User: The target is a SnoaL-like domain protein from Shimia: MLSSMTAFFAAWSETDAAKRADALESTMAETFSYCDPNAAESIGDLETLNSYIGLFIQYAPGATAAVVNCSATQGHHRVTVAFRMADGSEKLGQYFVELDAEGRVTRMVGFAGLGEPE
The starting nanobody is: QVQLQESGGGLVQAGDSLRLSCAASGRISVIFPMGWFRQAPGKEREFVAASGSETYYADSVKGRFTISRNNAKNTVYLQMNSLKPEDTAVYYCVAFFLPAFFFSFTEENAKYWGQGTQVTVSS

Co-folded model of the target and the binder:
Amino acid sequence: MLSSMTAFFAAWSETDAAKRADALESTMAETFSYCDPNAAESIGDLETLNSYIGLFIQYAPGATAAVVNCSATQGHHRVTVAFRMADGSEKLGQYFVELDAEGRVTRMVGFAGLGEPE
Amino acid sequence: QVQLQESGGGLVQAGDSLRLSCAASGRISVIFPMGWFRQAPGKEREFVAASGSETYYADSVKGRFTISRNNAKNTVYLQMNSLKPEDTAVYYCVAFFLPAFFFSFTEENAKYWGQGTQVTVSS
Repeated sequence: MLSSMTAFFAAWSETDAAKRADALESTMAETFSYCDPNAAESIGDLETLNSYIGLFIQYAPGATAAVVNCSATQGHHRVTVAFRMADGSEKLGQYFVELDAEGRVTRMVGFAGLGEPE
Repeated sequence: QVQLQESGGGLVQAGDSLRLSCAASGRISVIFPMGWFRQAPGKEREFVAASGSETYYADSVKGRFTISRNNAKNTVYLQMNSLKPEDTAVYYCVAFFLPAFFFSFTEENAKYWGQGTQVTVSS
């Protein structure tokens, strides 16, 4: 389990924007790219990422995001995340994650669900 | 906050084409999926199309309407071909927030709305 991923997803329930910014700054590399299926464009700066996560917190109050599985192939990580709403509903997603030598995030690509075969 | 301004509505004849535009402004407006709802007289608002990481269409407009987006201009377009009287409605530009991998273009997830532009298709 990667400590950077635990810290990153803990930020998705941190309502204090300044505390969230500090957590993201310590978790993300100086140059990074974040994308997921709900954002229309990738996010490459801390201020925008903090605002984006802030919108999640605003529009899904009481929701949490938690790492529920992680696997790696030659340093490339697949991270399974559970988003749990206050009403108890849950959605799963998976992130492809790249890290730098210090363990900070350089790239995150989110996918909805677990990729069930057709 | 995100502000949305529609343009391009009007009166046309059945079979004609019309192109709607929607300009978005606001600090992080480029990360919101953008699209269109419409409301015909006496009916509920209904989803028409959205452009996010992919494009999405209501069944009633598939093959006739095309949504596109110019991120540099922060503008979304709706090209409406083969228009029918049933397409008569006020068309609203919307920006969605779809938290936590929920792919649902519902009215609840349409967080910002334009003032609407009238499209009237005469027979």
Where does it sit?

Expert: The nanobody's CDR3 lies against target helix residues Y52, L55, F56 and Y59 and strand residues including F83, M85 and Y95. All three CDRs meet the target loop around P37 to A40. Structures and outcomes here are computed rather than measured, reflecting how a prediction model rates each variant's interface.

User: What does I31T/F103N do?

Expert: It is predicted to be very harmful. In CDR1, T31 keeps a backbone hydrogen bond to target A40 but loses target Y52, while N103 in CDR3 only grazes target P37. Lost hydrophobic packing may be responsible, though neither mutation is isolated.

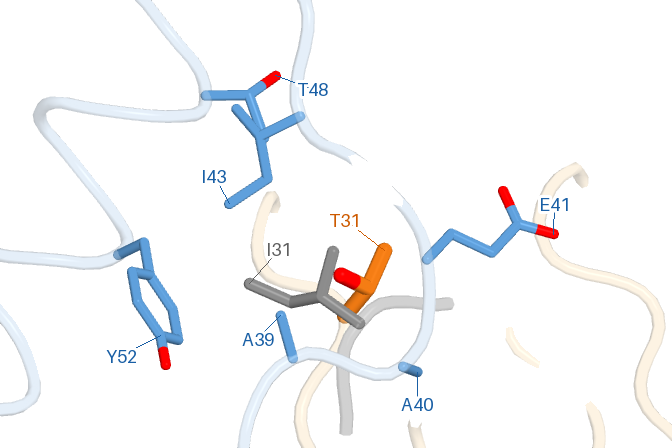
I31T near target A40 and Y52, with the old side chain gray, the new one orange and target residues blue. Here and below, any dashes link polar atoms that lie close in one sampled model; the text follows the consensus of the predictions, so the two can differ.

User: And V30L/I31K/F97Y?

Expert: This design greatly underperforms the starting sequence in silico. It has no reliable pose, so new contacts cannot explain why. Originally, binder I31 and F97 both lie against target Y52, where added charge or polarity may fit poorly.

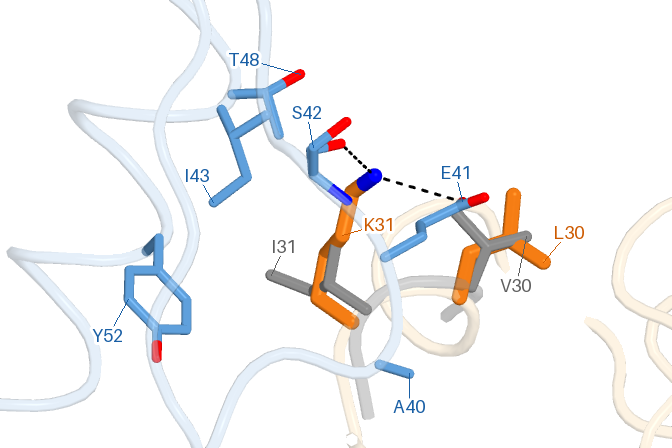
I31K and V30L near target A40, E41 and Y52.

User: What about S53G/E54Q/A100P?

Expert: It is predicted to be beneficial and becomes the parent sequence for further mutations. In CDR2, G53 forms backbone hydrogen bonds with target P37 and A39, and Q54 adds one with P37. In CDR3, P100 meets target W12, D36 and F83, where alanine met F56 and F83. Glycine may let the backbones approach while proline stiffens CDR3, but their effects are not separated.

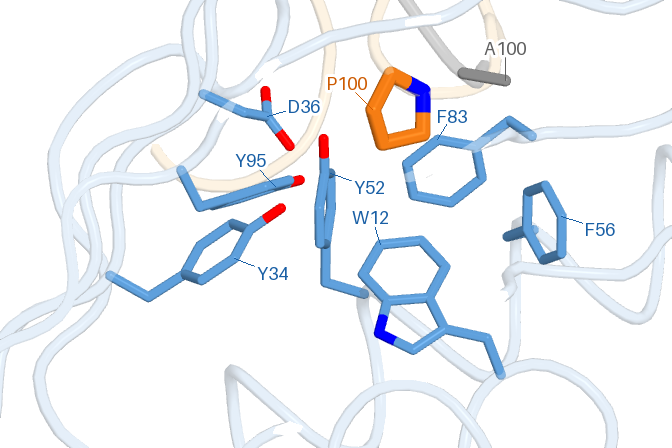
A100P among target W12, D36, F56 and F83.

User: How does R27S/K111M compare?

Expert: It is predicted to be neutral, so the parent sequence stays. Binder S27 gives up a salt bridge with target E47, and M111 rests on target Y59 as lysine did. Neither positive charge seems essential here.

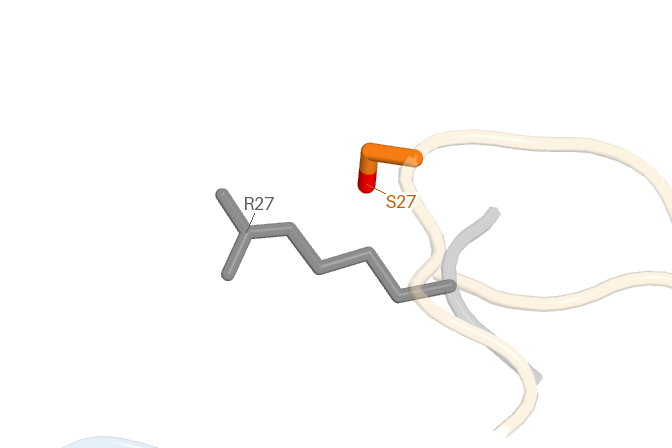
R27S, with the old binder laid onto the new pose and no target residue close enough to draw.

User: What happens with G53R/F102L/F103V?

Expert: It is predicted to destabilize the complex severely. Binder positions 53 and 54 lose their backbone bonds to the target loop, perhaps because arginine needs too much room. The smaller L102 loses packing against target F83, M85, E90 and K91, and V103 only brushes target N38.

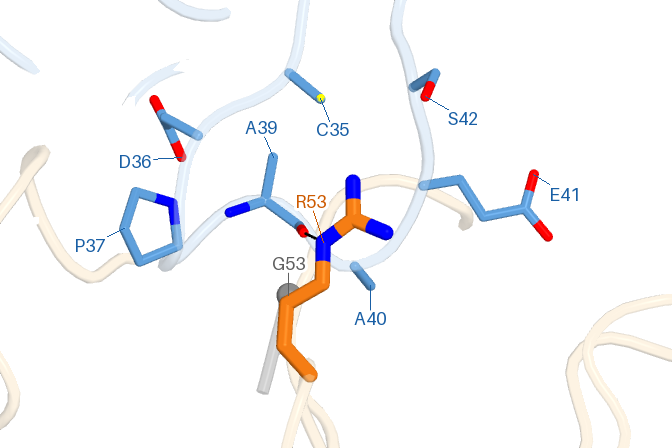
G53R beside target residues C35 to S42.

User: And R27H/F101Y?

Expert: The pair is predicted to be strongly deleterious. Binder H27 lacks the salt bridge to target E47. Y101 gains a hydrogen bond to target Y95 but loses target L92 and G110, and two CDR3 backbone bonds to target N38 disappear. Since the bridge seemed dispensable earlier, the added hydroxyl in a snug pocket is the likelier cause.

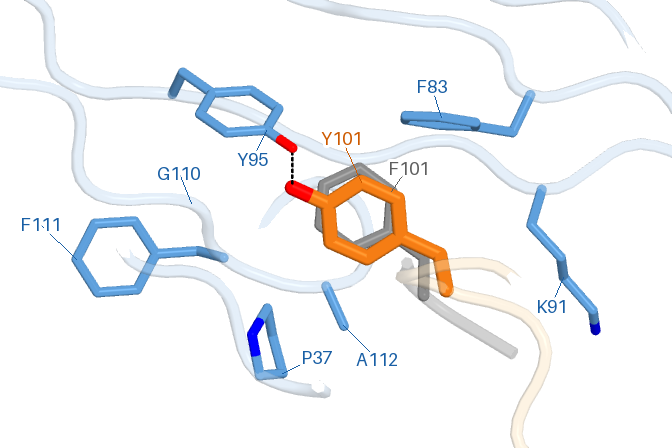
F101Y among target P37, F83, Y95 and A112.

User: What does I31L/F103S do?

Expert: It outperforms the parent sequence in silico and replaces it. Binder L31 lies against target L55 instead of T48 and Y52, while S103 has no stable contact. Binder Y56 gains a hydrogen bond to target N38, and F97 regains target F56. Leucine may suit the hydrophobic helix face, and the ring at 103 appears dispensable in this combination.

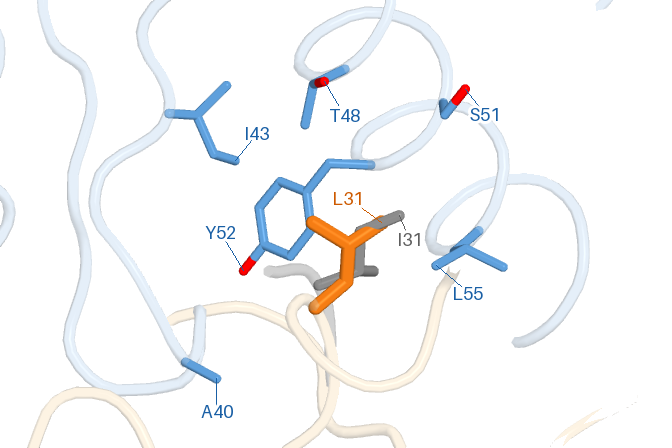
I31L near target T48, Y52 and L55.

User: How about L98Y/F102T?

Expert: It is predicted to be very harmful. Binder Y98 still touches target N38 and adds a backbone bond, although Y56 loses its own bond there. T102 retains only target K91, giving up N38, F83, M85 and E90. Threonine is probably too small to cover those strands.

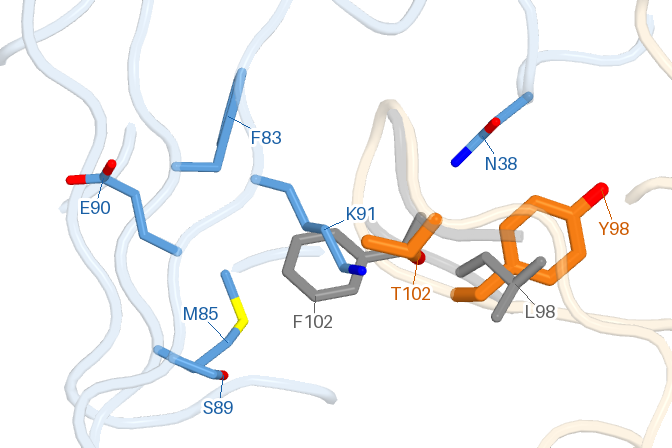
F102T and L98Y near target N38, M85 and K91.

User: And I28L/L31F/P100A?

Expert: This design underperforms in silico. Binder position 28 has no lasting contact either way, and F31 adds target T48 and Y52. A100 gains backbone hydrogen bonds but loses target D36 and F83. Proline's shape may matter more than those bonds, though the bulkier F31 could also be responsible.

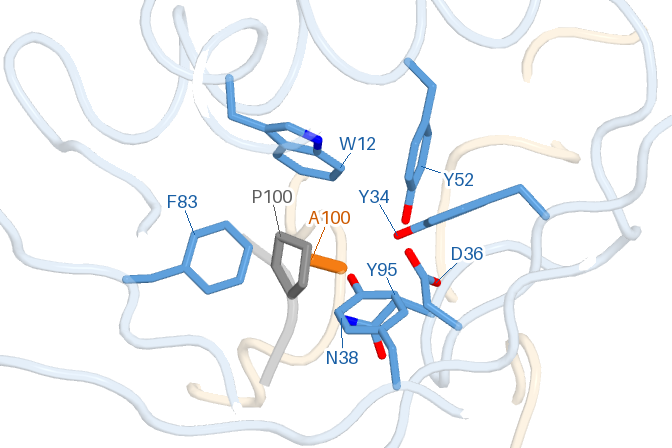
P100A among target W12, D36, N38 and F83.

User: What comes of F97K/F101S?

Expert: It is predicted to destabilize the complex greatly. Binder K97 keeps target Y59 but loses L55 and F56. S101 touches only target F83, whereas phenylalanine filled a pocket including target P37, G93, Y95 and A112. Stripping two hydrophobic patches of their partners is the likely cost.

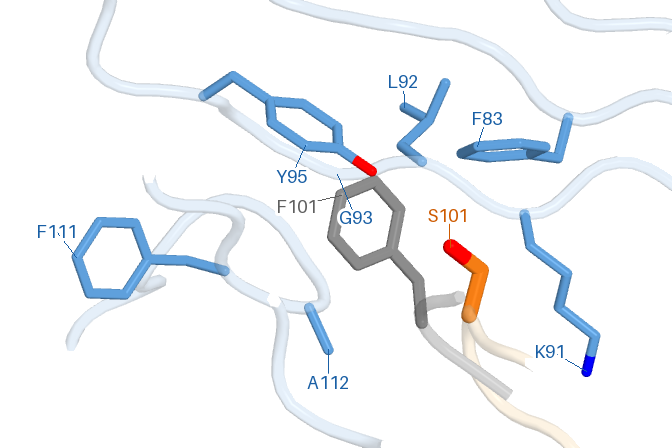
F101S near target F83, G93, Y95 and A112.

User: And Q54I/F101W?

Expert: It falls far below the parent sequence in silico. Binder I54 preserves the contacts with target P37. W101 reaches target V81 and K91, but binder F97 comes away from target L55 and F56. The larger ring may shift CDR3 off the helix.

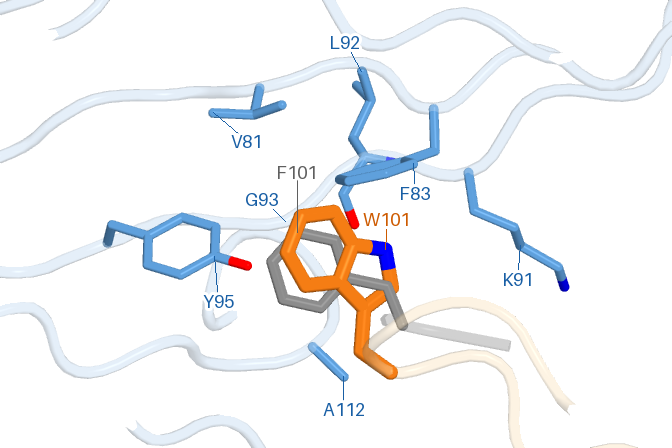
F101W among target V81, F83, K91 and Y95.

User: What about Q54R/K111Y?

Expert: It is predicted to be harmless but brings no gain, so it is not kept. Binder R54 retains the backbone bond to target P37, and Y111 still lies on target Y59. A bond made through the backbone plausibly tolerates different side chains.

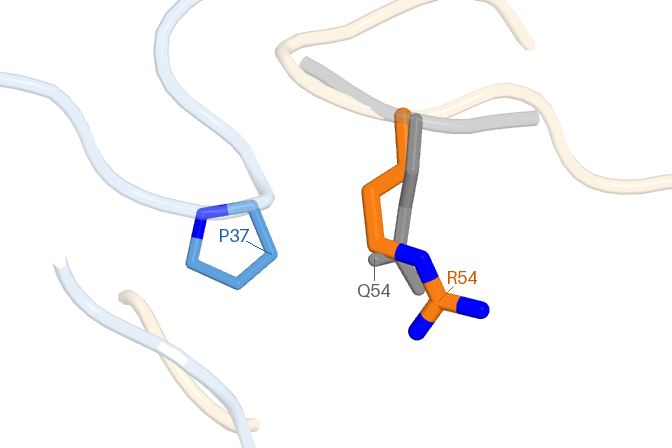
Q54R beside target P37.

User: How does L31F/F32L/F102I fare?

Expert: It is predicted to be deleterious. Binder F31 moves from target L55 toward the A40 to I43 loop, and L32 scarcely reaches L55. I102 keeps target N38 and K91 but loses F83, M85 and E90. Thinner coverage of both helix and strands may explain the decline.

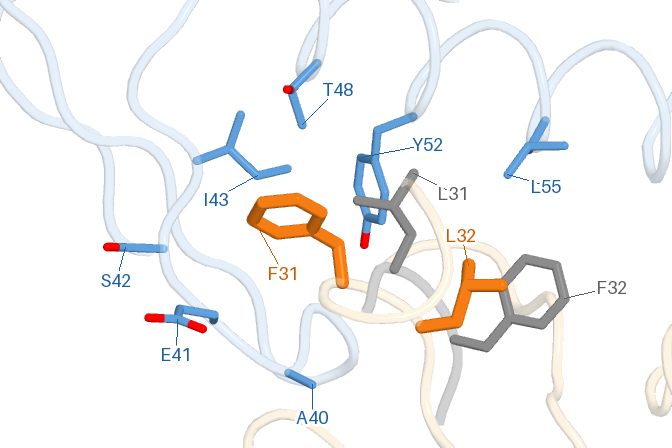
L31F and F32L near target A40, I43 and L55.

User: And Y56V/K111T?

Expert: This pair underperforms sharply in silico. Binder T111 maintains contact with target Y59, but V56 loses the hydrogen bond to target N38, and binder Q54 detaches from target P37. That suggests tyrosine helps hold CDR2 against the loop, although K111T may contribute to the drop.

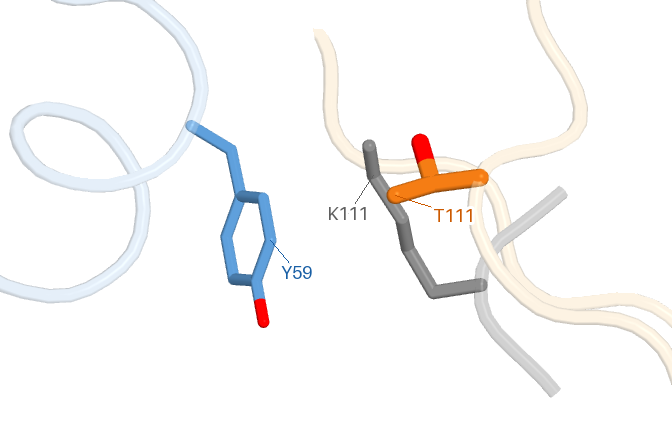
K111T beside target Y59.

User: What does V30E/P100K do?

Expert: It is predicted to be highly deleterious, and the binder's placement is too uncertain to read contacts. In the parent sequence, V30 touches target E41, and P100 sits against target W12, D36 and F83. Repulsion between glutamates and burial of lysine among aromatic rings are possible explanations.

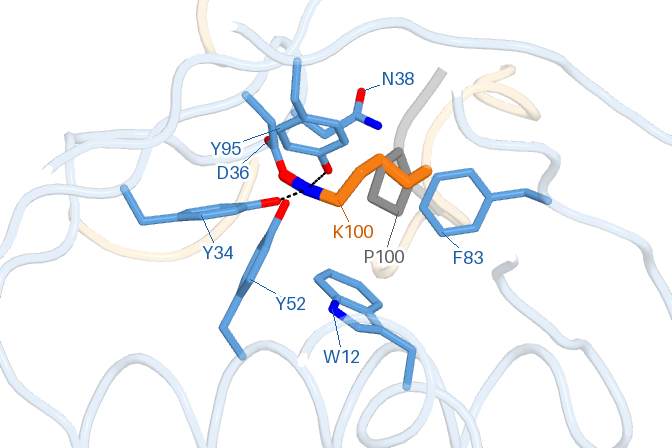
P100K with target W12, D36 and F83.

User: What about P33N?

Expert: It is predicted to stabilize the complex and joins the parent sequence. In CDR1, N33 keeps proline's contact with target N38 and adds a hydrogen bond to it. Binder R27 also gains a salt bridge with target E41, and F32 reaches target Y59. This mutation is isolated, and pairing two amides plausibly explains part of its benefit.

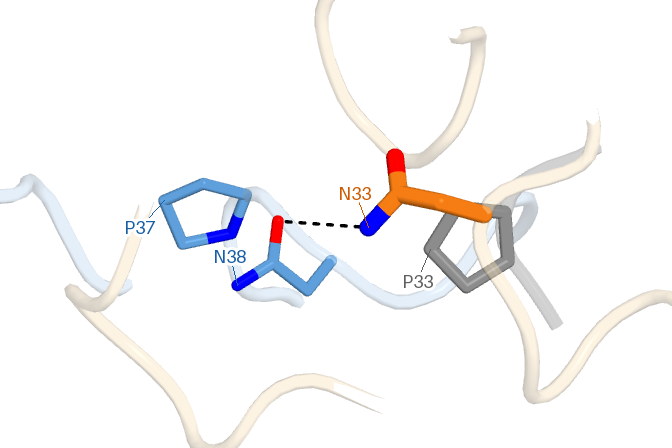
P33N beside target P37 and N38.

User: And R27Q/F97L?

Expert: It is predicted to be harmful. Binder Q27 loses the salt bridge with target E41, while L97 keeps target L55 and Y59 but loses Y52 and F56. Leucine may span this aromatic face less well, though the lost bridge could matter too.

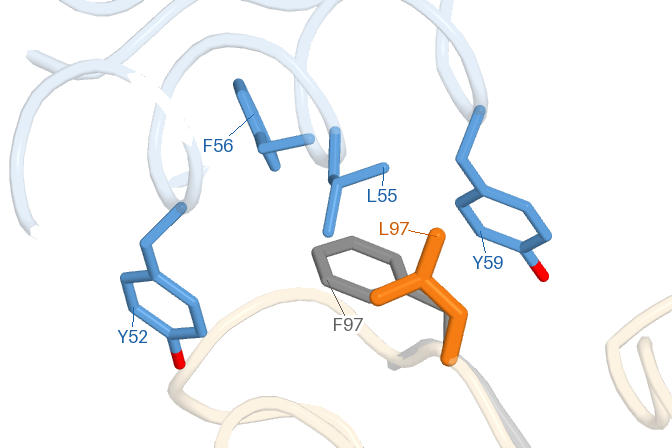
F97L against target Y52, L55, F56 and Y59.

User: Which design comes out best overall?

Expert: The one carrying I31L/P33N/S53G/E54Q/A100P/F103S, which far outperforms the start in silico and has a confidently predicted interface.
Its sequence is: QVQLQESGGGLVQAGDSLRLSCAASGRISVLFNMGWFRQAPGKEREFVAASGGQTYYADSVKGRFTISRNNAKNTVYLQMNSLKPEDTAVYYCVAFFLPPFFSSFTEENAKYWGQGTQVTVSS

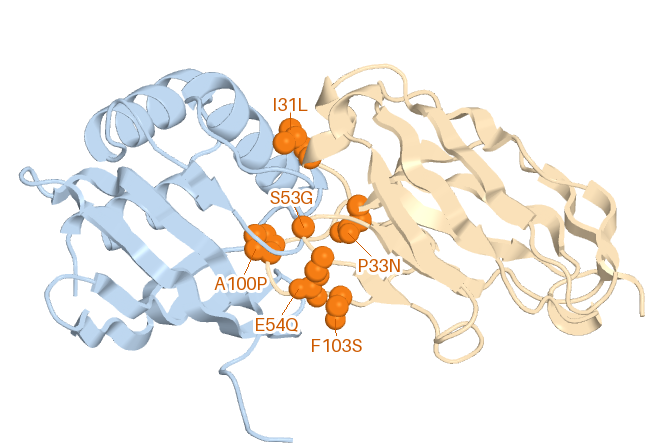
The final complex, with the target pale blue, the binder pale orange and side chains that differ from the start as orange spheres.

User: What does this target want from a binder?

Expert: The predictions favor a hydrophobic CDR3: F97 across the target's Y52 to Y59 helix face, P100 against target W12 and F83, F101 in the pocket by target G93 and Y95, and F102 over target M85 and K91. In CDR1, L31 and F32 add cover around target L55.

The target's P37 to A40 loop appears to want hydrogen bonds, supplied by the binder's backbone at G53 and Q54 and by the polar groups of N33 and Y56. Binder positions 54 and 111 tolerate some variety, and 103 can be small.

The predictions disfavor designs that shrink the rings at binder 97 or 102, replace F101 even with another aromatic, put bulk at 53, or add charge at 30, 31 or 100. Most of these mutations come in groups, so the preferences at individual positions remain inferences.